Engineer: The surface this antibody Fv covers is a mostly helical face of a glycosyltransferase family 1 protein, along with an adjoining loop.

The target is: MFEEKLDALAQMMAEHMAAPFPPGFRGLSIAGRDMVLLDADSYAYAAVVLEGPLEERRRAGLSRLTEAFEKVLPAIGDEYGAKYYTHVRDMAVLAAEIETLRDK

The starting design is: VH: QVQLVQSGAEVKKPGASVKVSCKAFGYTFTDSVIHWVRQAPGQGLEWVGWIDPDDGQTNYAQKFQGRVTMTRDTSISTAYMELSRLRSDDTAVYYCARSKGFFVYFEIWGQGTMVTVSS VL: DIQMTQSPSSVSASVGDRVTIACRASESSLSSFNWYQQRPGKAPQLLIYAAFFLQSGVPSRFSGSGSGTDFTLTINSLQPEDFATYYCQQYSSNTVTFGGGTKLEIK

A model of the two together, with the target as the first chain:
Amino acid sequence: MFEEKLDALAQMMAEHMAAPFPPGFRGLSIAGRDMVLLDADSYAYAAVVLEGPLEERRRAGLSRLTEAFEKVLPAIGDEYGAKYYTHVRDMAVLAAEIETLRDK
Amino acid sequence: QVQLVQSGAEVKKPGASVKVSCKAFGYTFTDSVIHWVRQAPGQGLEWVGWIDPDDGQTNYAQKFQGRVTMTRDTSISTAYMELSRLRSDDTAVYYCARSKGFFVYFEIWGQGTMVTVSS
Amino acid sequence: DIQMTQSPSSVSASVGDRVTIACRASESSLSSFNWYQQRPGKAPQLLIYAAFFLQSGVPSRFSGSGSGTDFTLTINSLQPEDFATYYCQQYSSNTVTFGGGTKLEIK
């Protein structure tokens, strides 16, 4: 279960690295979030979680990041952009789930 | 090997233009943003702008608006920076650097091109 | 557009010392903040990305830390090859800003 989630996270990160960044999203802000930084931050948190537990102050940051997608995703009109950022959200959520399991 | 190779040094007079090239090797040219960064002698790094080779979108630092044009030729994996109406304080080493995908850091830098503007 | 404050502008230190360099940014995103090393006559090289990740090949004596708008680079047990200039860099609103640089000189 826990090791399966780590393997899934690694797979999602690899899939994400293979996907082209959506055209027209550089410099775009949606629901108060810079779309490049939302992407980059989600990937960075996933990378840390894959290697080991987050520091306590970082856990709050990951939680806030996952919540940001609630407003961002519905506001994406572009079909590919929405698909791309749904994957980014799912990657960040999985990282947060792993951190929750580590608290136990 | 991934690398960026820039054109050779240039000497220009004030009022002229210069066009520096940056050729990419070892990766898919359209998958990374090319940034241009300059450094005057003895000074710090100054960002000039970026170009996305995939669609040609550019963004320039406010200081260079109206004087800089960034272009690319995807058939030869080459980015260009042209700076017009040169002044003596444009004397600098001009670097190209890439940021892959959604990253916003520069993991690969060109060797730099010295541009000297003097009378 | 975006201002960054880097301090100190220079530091003189001995081999084996611990050196800390600070930057204050205007943005707080984790991945917006990066560190570069530039040796004399060479292009800058990425040292740390996303505030604390070491680039491949960077010695573990380098570390990054910080959150919010305050970031630090620390060099533990300074070595002769660390004699260089260090720059912080921020990405925000499609633009890039470098700190003013910190020249590290050996005593």

How do they meet?

Analyst: The structures and binding effects discussed here are all computed, not measured. Numbering is sequential along each chain; binder residues are marked VH or VL, and target residues have no prefix. VH surrounds R26 in the loop and reaches across to M17 and Y43, while VL follows the helix bearing L37, D41 and V48. Each trial is compared with the working design, the best one up to that point.

Engineer: VH V33, in CDR-H1, rests against R26. What does VH V33A do?

Analyst: It is computed to be favorable and enters the working design. Alanine still touches R26. VH D52 now packs against that arginine too, VL L30 reaches A44, and VL Y91 hydrogen-bonds to D34, although VL S32 leaves L37 and VL Y91 leaves V36. The smaller side chain may let the interface settle differently around R26.

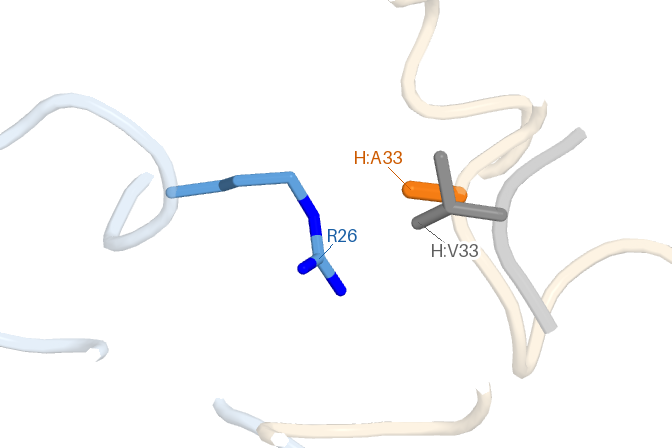
VH V33A is shown beside R26, with the old side chain gray, the new one orange and the target blue. Here and below, any dashes link polar atoms that lie close in one sampled model; the text counts only contacts that most of the models share.

Engineer: VL L30, in CDR-L1, lies against A44 and Y45. How about VL L30Y?

Analyst: That is computed to be strongly unfavorable. Tyrosine keeps both contacts, reaches R58 and hydrogen-bonds to the Y45 backbone, but VL S31 loses its backbone hydrogen bond to D41. Fitting the ring may pull the loop away from a more valuable interaction.

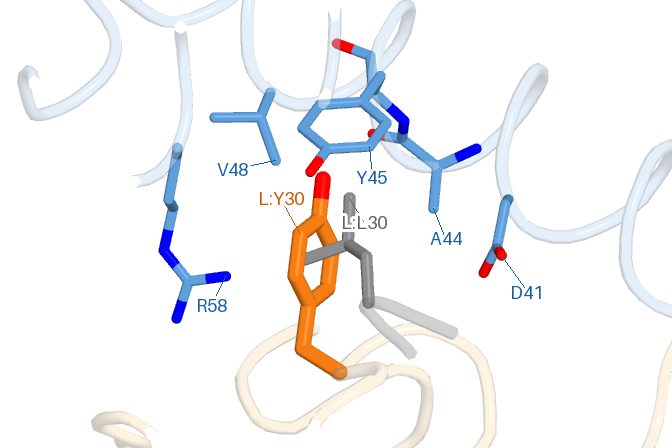
VL L30Y is shown with D41, A44, Y45, V48 and R58.

Engineer: VL F53, in CDR-L2, covers A47 and V48. What happens with VL F53K?

Analyst: The change is computed to be roughly neutral, so phenylalanine stays. Lysine gives up the nonpolar packing and forms a salt bridge with E51, apparently an even trade.

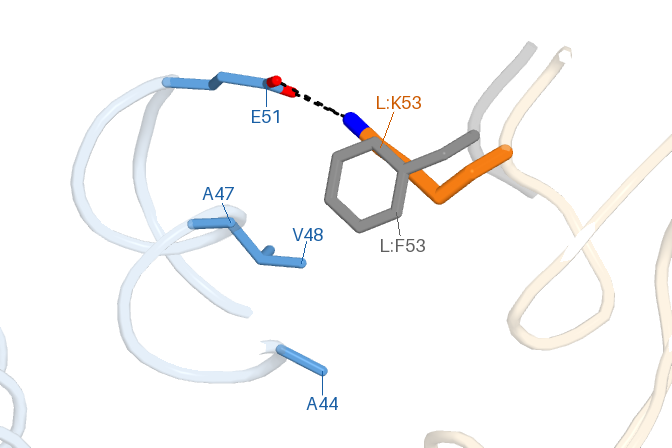
VL F53K appears beside A44, A47, V48 and E51.

Engineer: VH D55, in CDR-H2, hydrogen-bonds to the G24 backbone, and VH V104, in CDR-H3, grazes V36 and L37. What about VH D55T/V104M?

Analyst: Together they are computed to be unfavorable. Threonine touches P23 without the hydrogen bond, and methionine packs against V36. The new packing may not repay the lost bond, but the trial cannot separate the two changes.

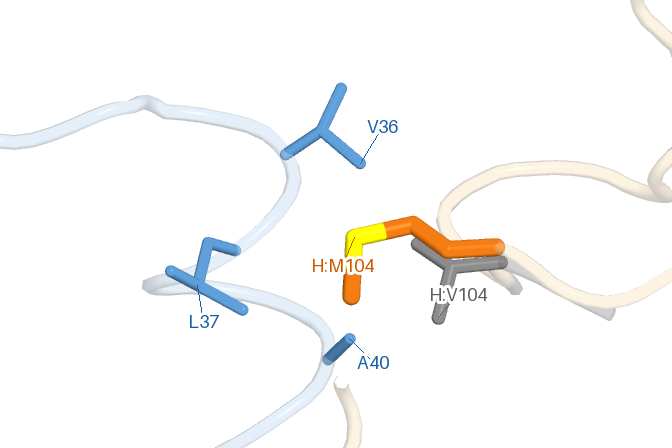
VH V104M is shown near V36, L37 and A40.

Engineer: VL S29, in CDR-L1, hydrogen-bonds to D41. How does VL S29N fare?

Analyst: It is computed to be highly unfavorable. Asparagine only brushes L37 and D41. Although it can also donate hydrogen bonds, its longer side chain probably misses the geometry that serine's hydroxyl achieves.

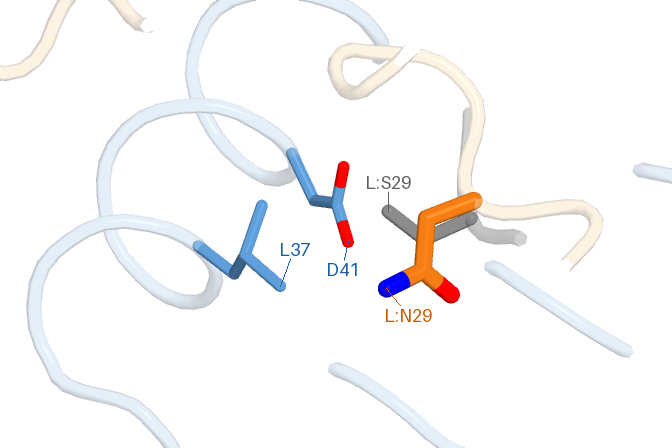
VL S29N appears with L37 and D41.

Engineer: Back in CDR-H1, VH A33 sits against R26. What does VH A33D give?

Analyst: The result is computed to be strongly unfavorable. No reliable pose emerges, so its contacts are unknown. An acid near arginine can form a salt bridge, but alanine's advantage over both valine and aspartate suggests a snug site suited to something small and uncharged.

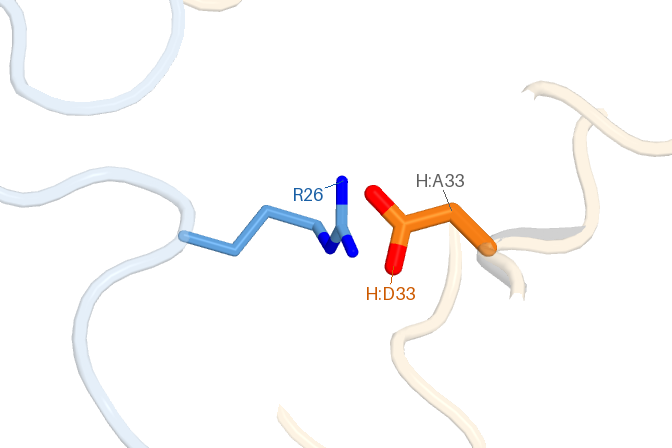
VH A33D is laid onto the earlier design's pose beside R26.

Engineer: VL Y91, in CDR-L3, hydrogen-bonds to D34 and packs against it and L37. And VL Y91L?

Analyst: Leucine there is computed to be very unfavorable, and the complex cannot be placed with confidence. Leucine has neither the hydroxyl nor the flat ring, so losing tyrosine's combination of bonding and packing is a plausible cause.

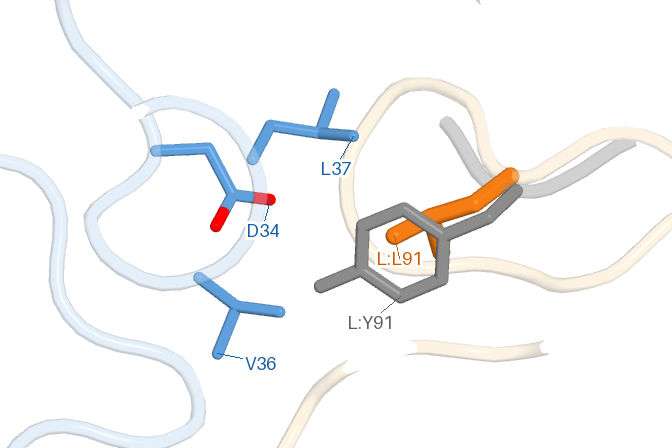
VL Y91L is overlaid on the earlier design's pose with D34, V36 and L37.

Engineer: VL F53 still lies over A47 and V48. What about VL F53M?

Analyst: This one is computed to be unfavorable. Methionine finds no lasting contact with the target. Like lysine it loses the ring's packing, but it has no salt bridge to compensate, which may explain the difference.

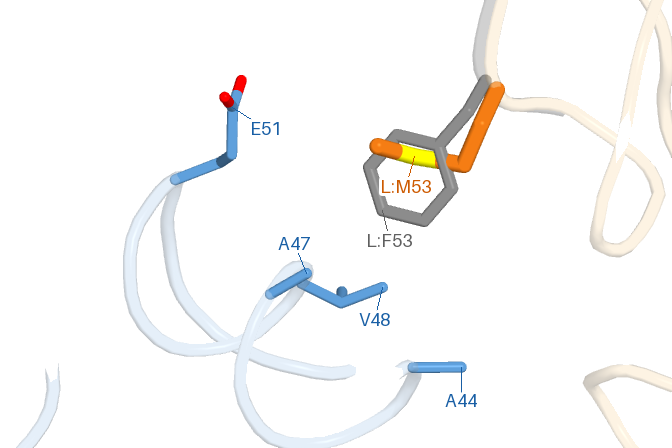
VL F53M is shown alongside A44, A47, V48 and E51.

Engineer: VL S93, in CDR-L3, only skims D34. What follows from VL S93N?

Analyst: The change is computed to be unfavorable. Asparagine skims D34 in much the same way, so the contacts do not explain the result.

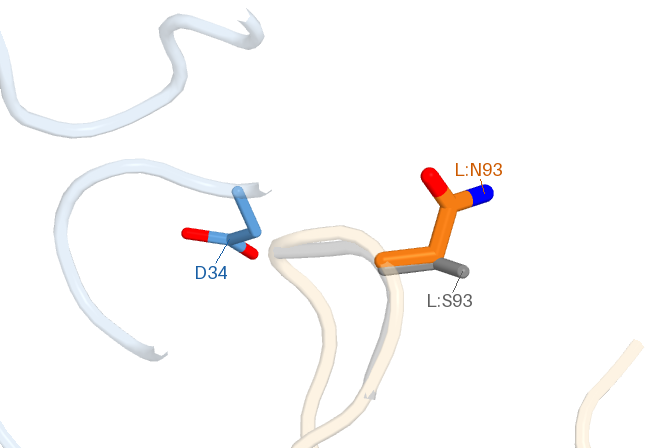
VL S93N appears next to D34.

Engineer: VH W50, in CDR-H2, packs against R26. How does VH W50Q compare?

Analyst: By a wide margin, it is computed to be unfavorable. Glutamine holds no consistent contact with the target. Arginine often lies well against a broad aromatic surface, which a flexible amide probably cannot replace.

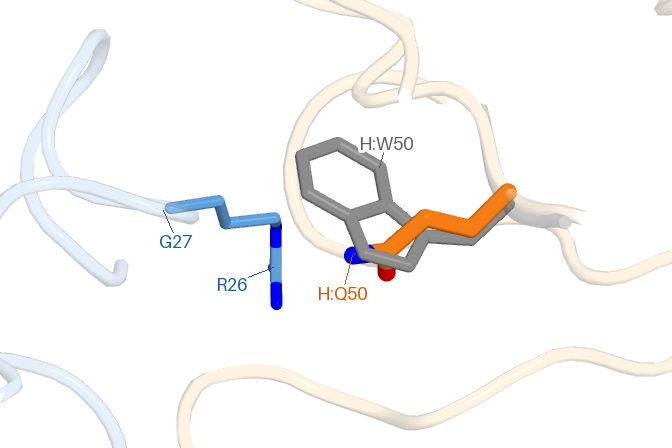
VH W50Q is shown with R26 and G27.

Engineer: In the same loop, VH D54 lightly touches P23, and VH Q57 just reaches R26. What about VH D54V/Q57Y?

Analyst: The pair is computed to be strongly unfavorable. Valine packs against P23 and tyrosine against G27, gains that leave the outcome unexplained. This edge may prefer more polar side chains, but neither change can be blamed individually.

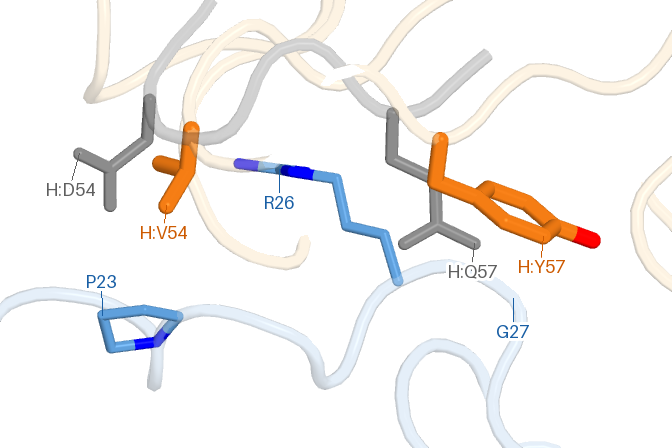
VH D54V/Q57Y is shown near P23, R26 and G27.

Engineer: In CDR-H3, the backbone of VH G101 hydrogen-bonds to R26, while VH F102 nestles among H16, M17, F21, D39, A40 and Y43. What does VH G101Y/F102N do?

Analyst: It is computed to be highly unfavorable. Tyrosine keeps the backbone bond and touches M17. Asparagine hydrogen-bonds to D39 but packs only against D39 and A40. Removing the ring from that largely nonpolar pocket is the likely cost, though the trial does not isolate it.

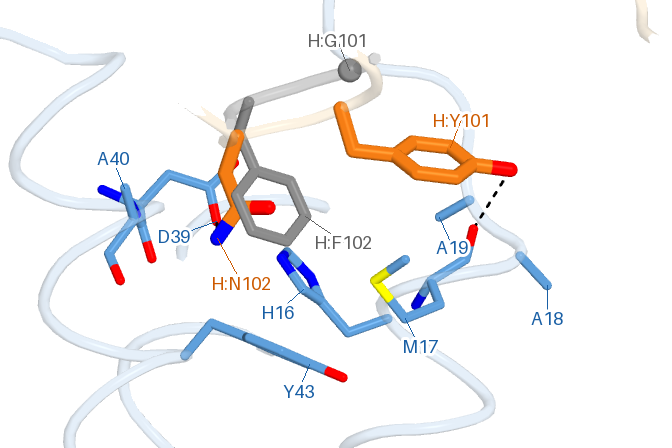
VH G101Y/F102N appears among H16, M17, A18, A19, D39, A40 and Y43.

Engineer: Next door, VH K100 makes glancing contact with M17. And VH K100F?

Analyst: That change is computed to be very unfavorable. The variant's pose is uncertain, so contacts offer no explanation. Having a methionine nearby is evidently not enough to make a position suit a hydrophobic ring.

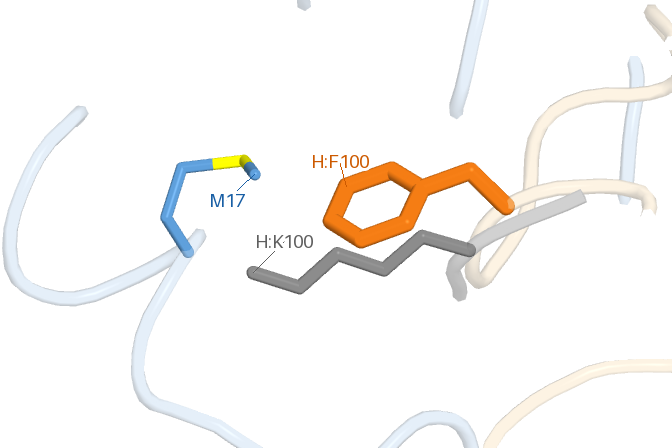
VH K100F is shown beside M17.

Engineer: VH Q57 still has only its faint contact with R26. What happens with VH Q57K?

Analyst: Lysine is computed to be favorable, and it joins VH V33A in the working design. It hydrogen-bonds to the backbone of G24 and R26. Its long, flexible side chain probably brings the amine to the loop's carbonyl oxygens, forming bonds that neither glutamine nor tyrosine shows here. A positive residue can thus suit a spot near arginine when its partner is the backbone.

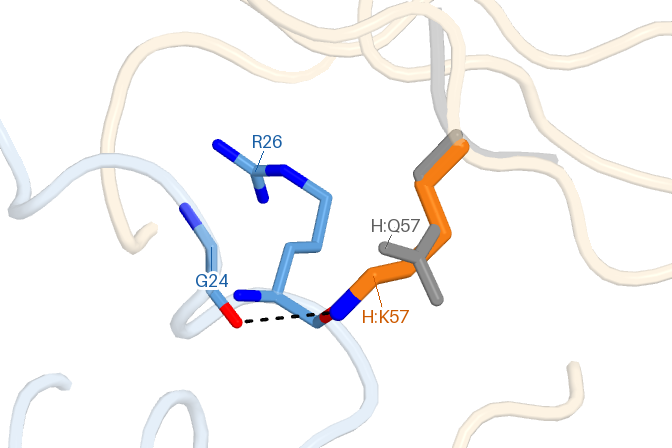
VH Q57K appears with G24 and R26.

Engineer: VH G101 has its backbone bond to R26. VL S31, in CDR-L1, packs against A40 and D41 and hydrogen-bonds to D41 through both backbone and side chain. What about VH G101K/VL S31A?

Analyst: The combination is computed to be favorable, and both changes are kept. Lysine retains the R26 bond, packs against M17 and hydrogen-bonds to the backbone of M17 and A19. Alanine loses the hydroxyl's bonds but keeps the packing and the backbone bond to D41. Elsewhere, VL L30 gains a backbone bond to D41 and VL S32 returns to L37, while VL N94 loses a bond to the G27 backbone. The benefit could come from lysine's reach, a reseated CDR-L1, or both.

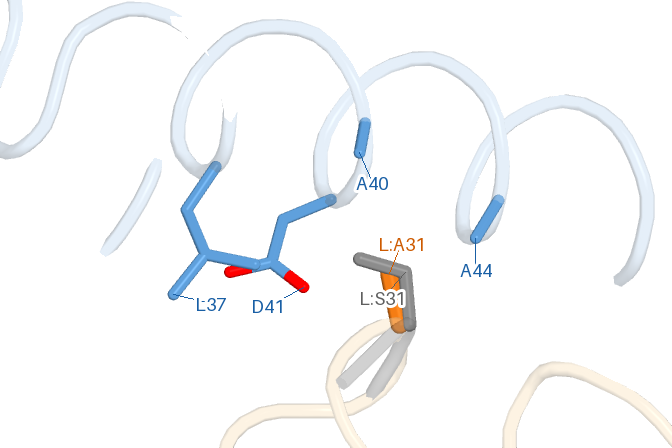
VL S31A is shown with L37, A40, D41 and A44.

Engineer: Which design comes out best overall?

Analyst: The one carrying VH V33A/Q57K/G101K and VL S31A, which is computed to be far more favorable than the start and has a confidently predicted interface.

Its sequence is: VH: QVQLVQSGAEVKKPGASVKVSCKAFGYTFTDSAIHWVRQAPGQGLEWVGWIDPDDGKTNYAQKFQGRVTMTRDTSISTAYMELSRLRSDDTAVYYCARSKKFFVYFEIWGQGTMVTVSS VL: DIQMTQSPSSVSASVGDRVTIACRASESSLASFNWYQQRPGKAPQLLIYAAFFLQSGVPSRFSGSGSGTDFTLTINSLQPEDFATYYCQQYSSNTVTFGGGTKLEIK

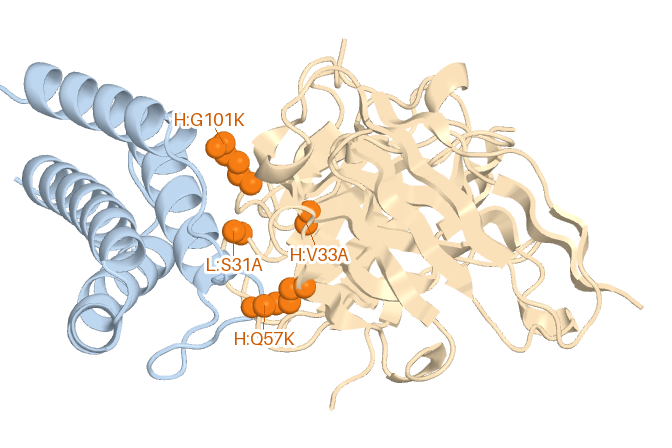
The whole final complex is shown with the target pale blue, the binder pale orange and the side chains that differ from the start as orange spheres.

Engineer: So what does this target want from a binder?

Analyst: Around R26, the predictions favor a small, uncharged residue at VH 33 and the broad ring of VH W50, alongside the salt bridge from VH D52, which no trial varies. They favor lysine at VH 57 for reaching the target's backbone, and lysine at VH 101 at least when paired with alanine at VL 31. The rings of VH F102 and VH F103 cover the patch around M17 and Y43.

Along the helix, they favor serine at VL 29, leucine at VL 30 and a CDR-L1 backbone that stays bonded to D41, with VL Y91 spanning D34 and L37. VL 53 accepts either phenylalanine's packing or lysine's salt bridge, but fares worse with methionine. They argue against removing the rings at VH 50, VL 91 and probably VH 102, placing an acid at VH 33, or adding aromatic bulk at VL 30 or VH 100. Extra contact appears to be a poor bargain when it displaces a well-placed hydrogen bond.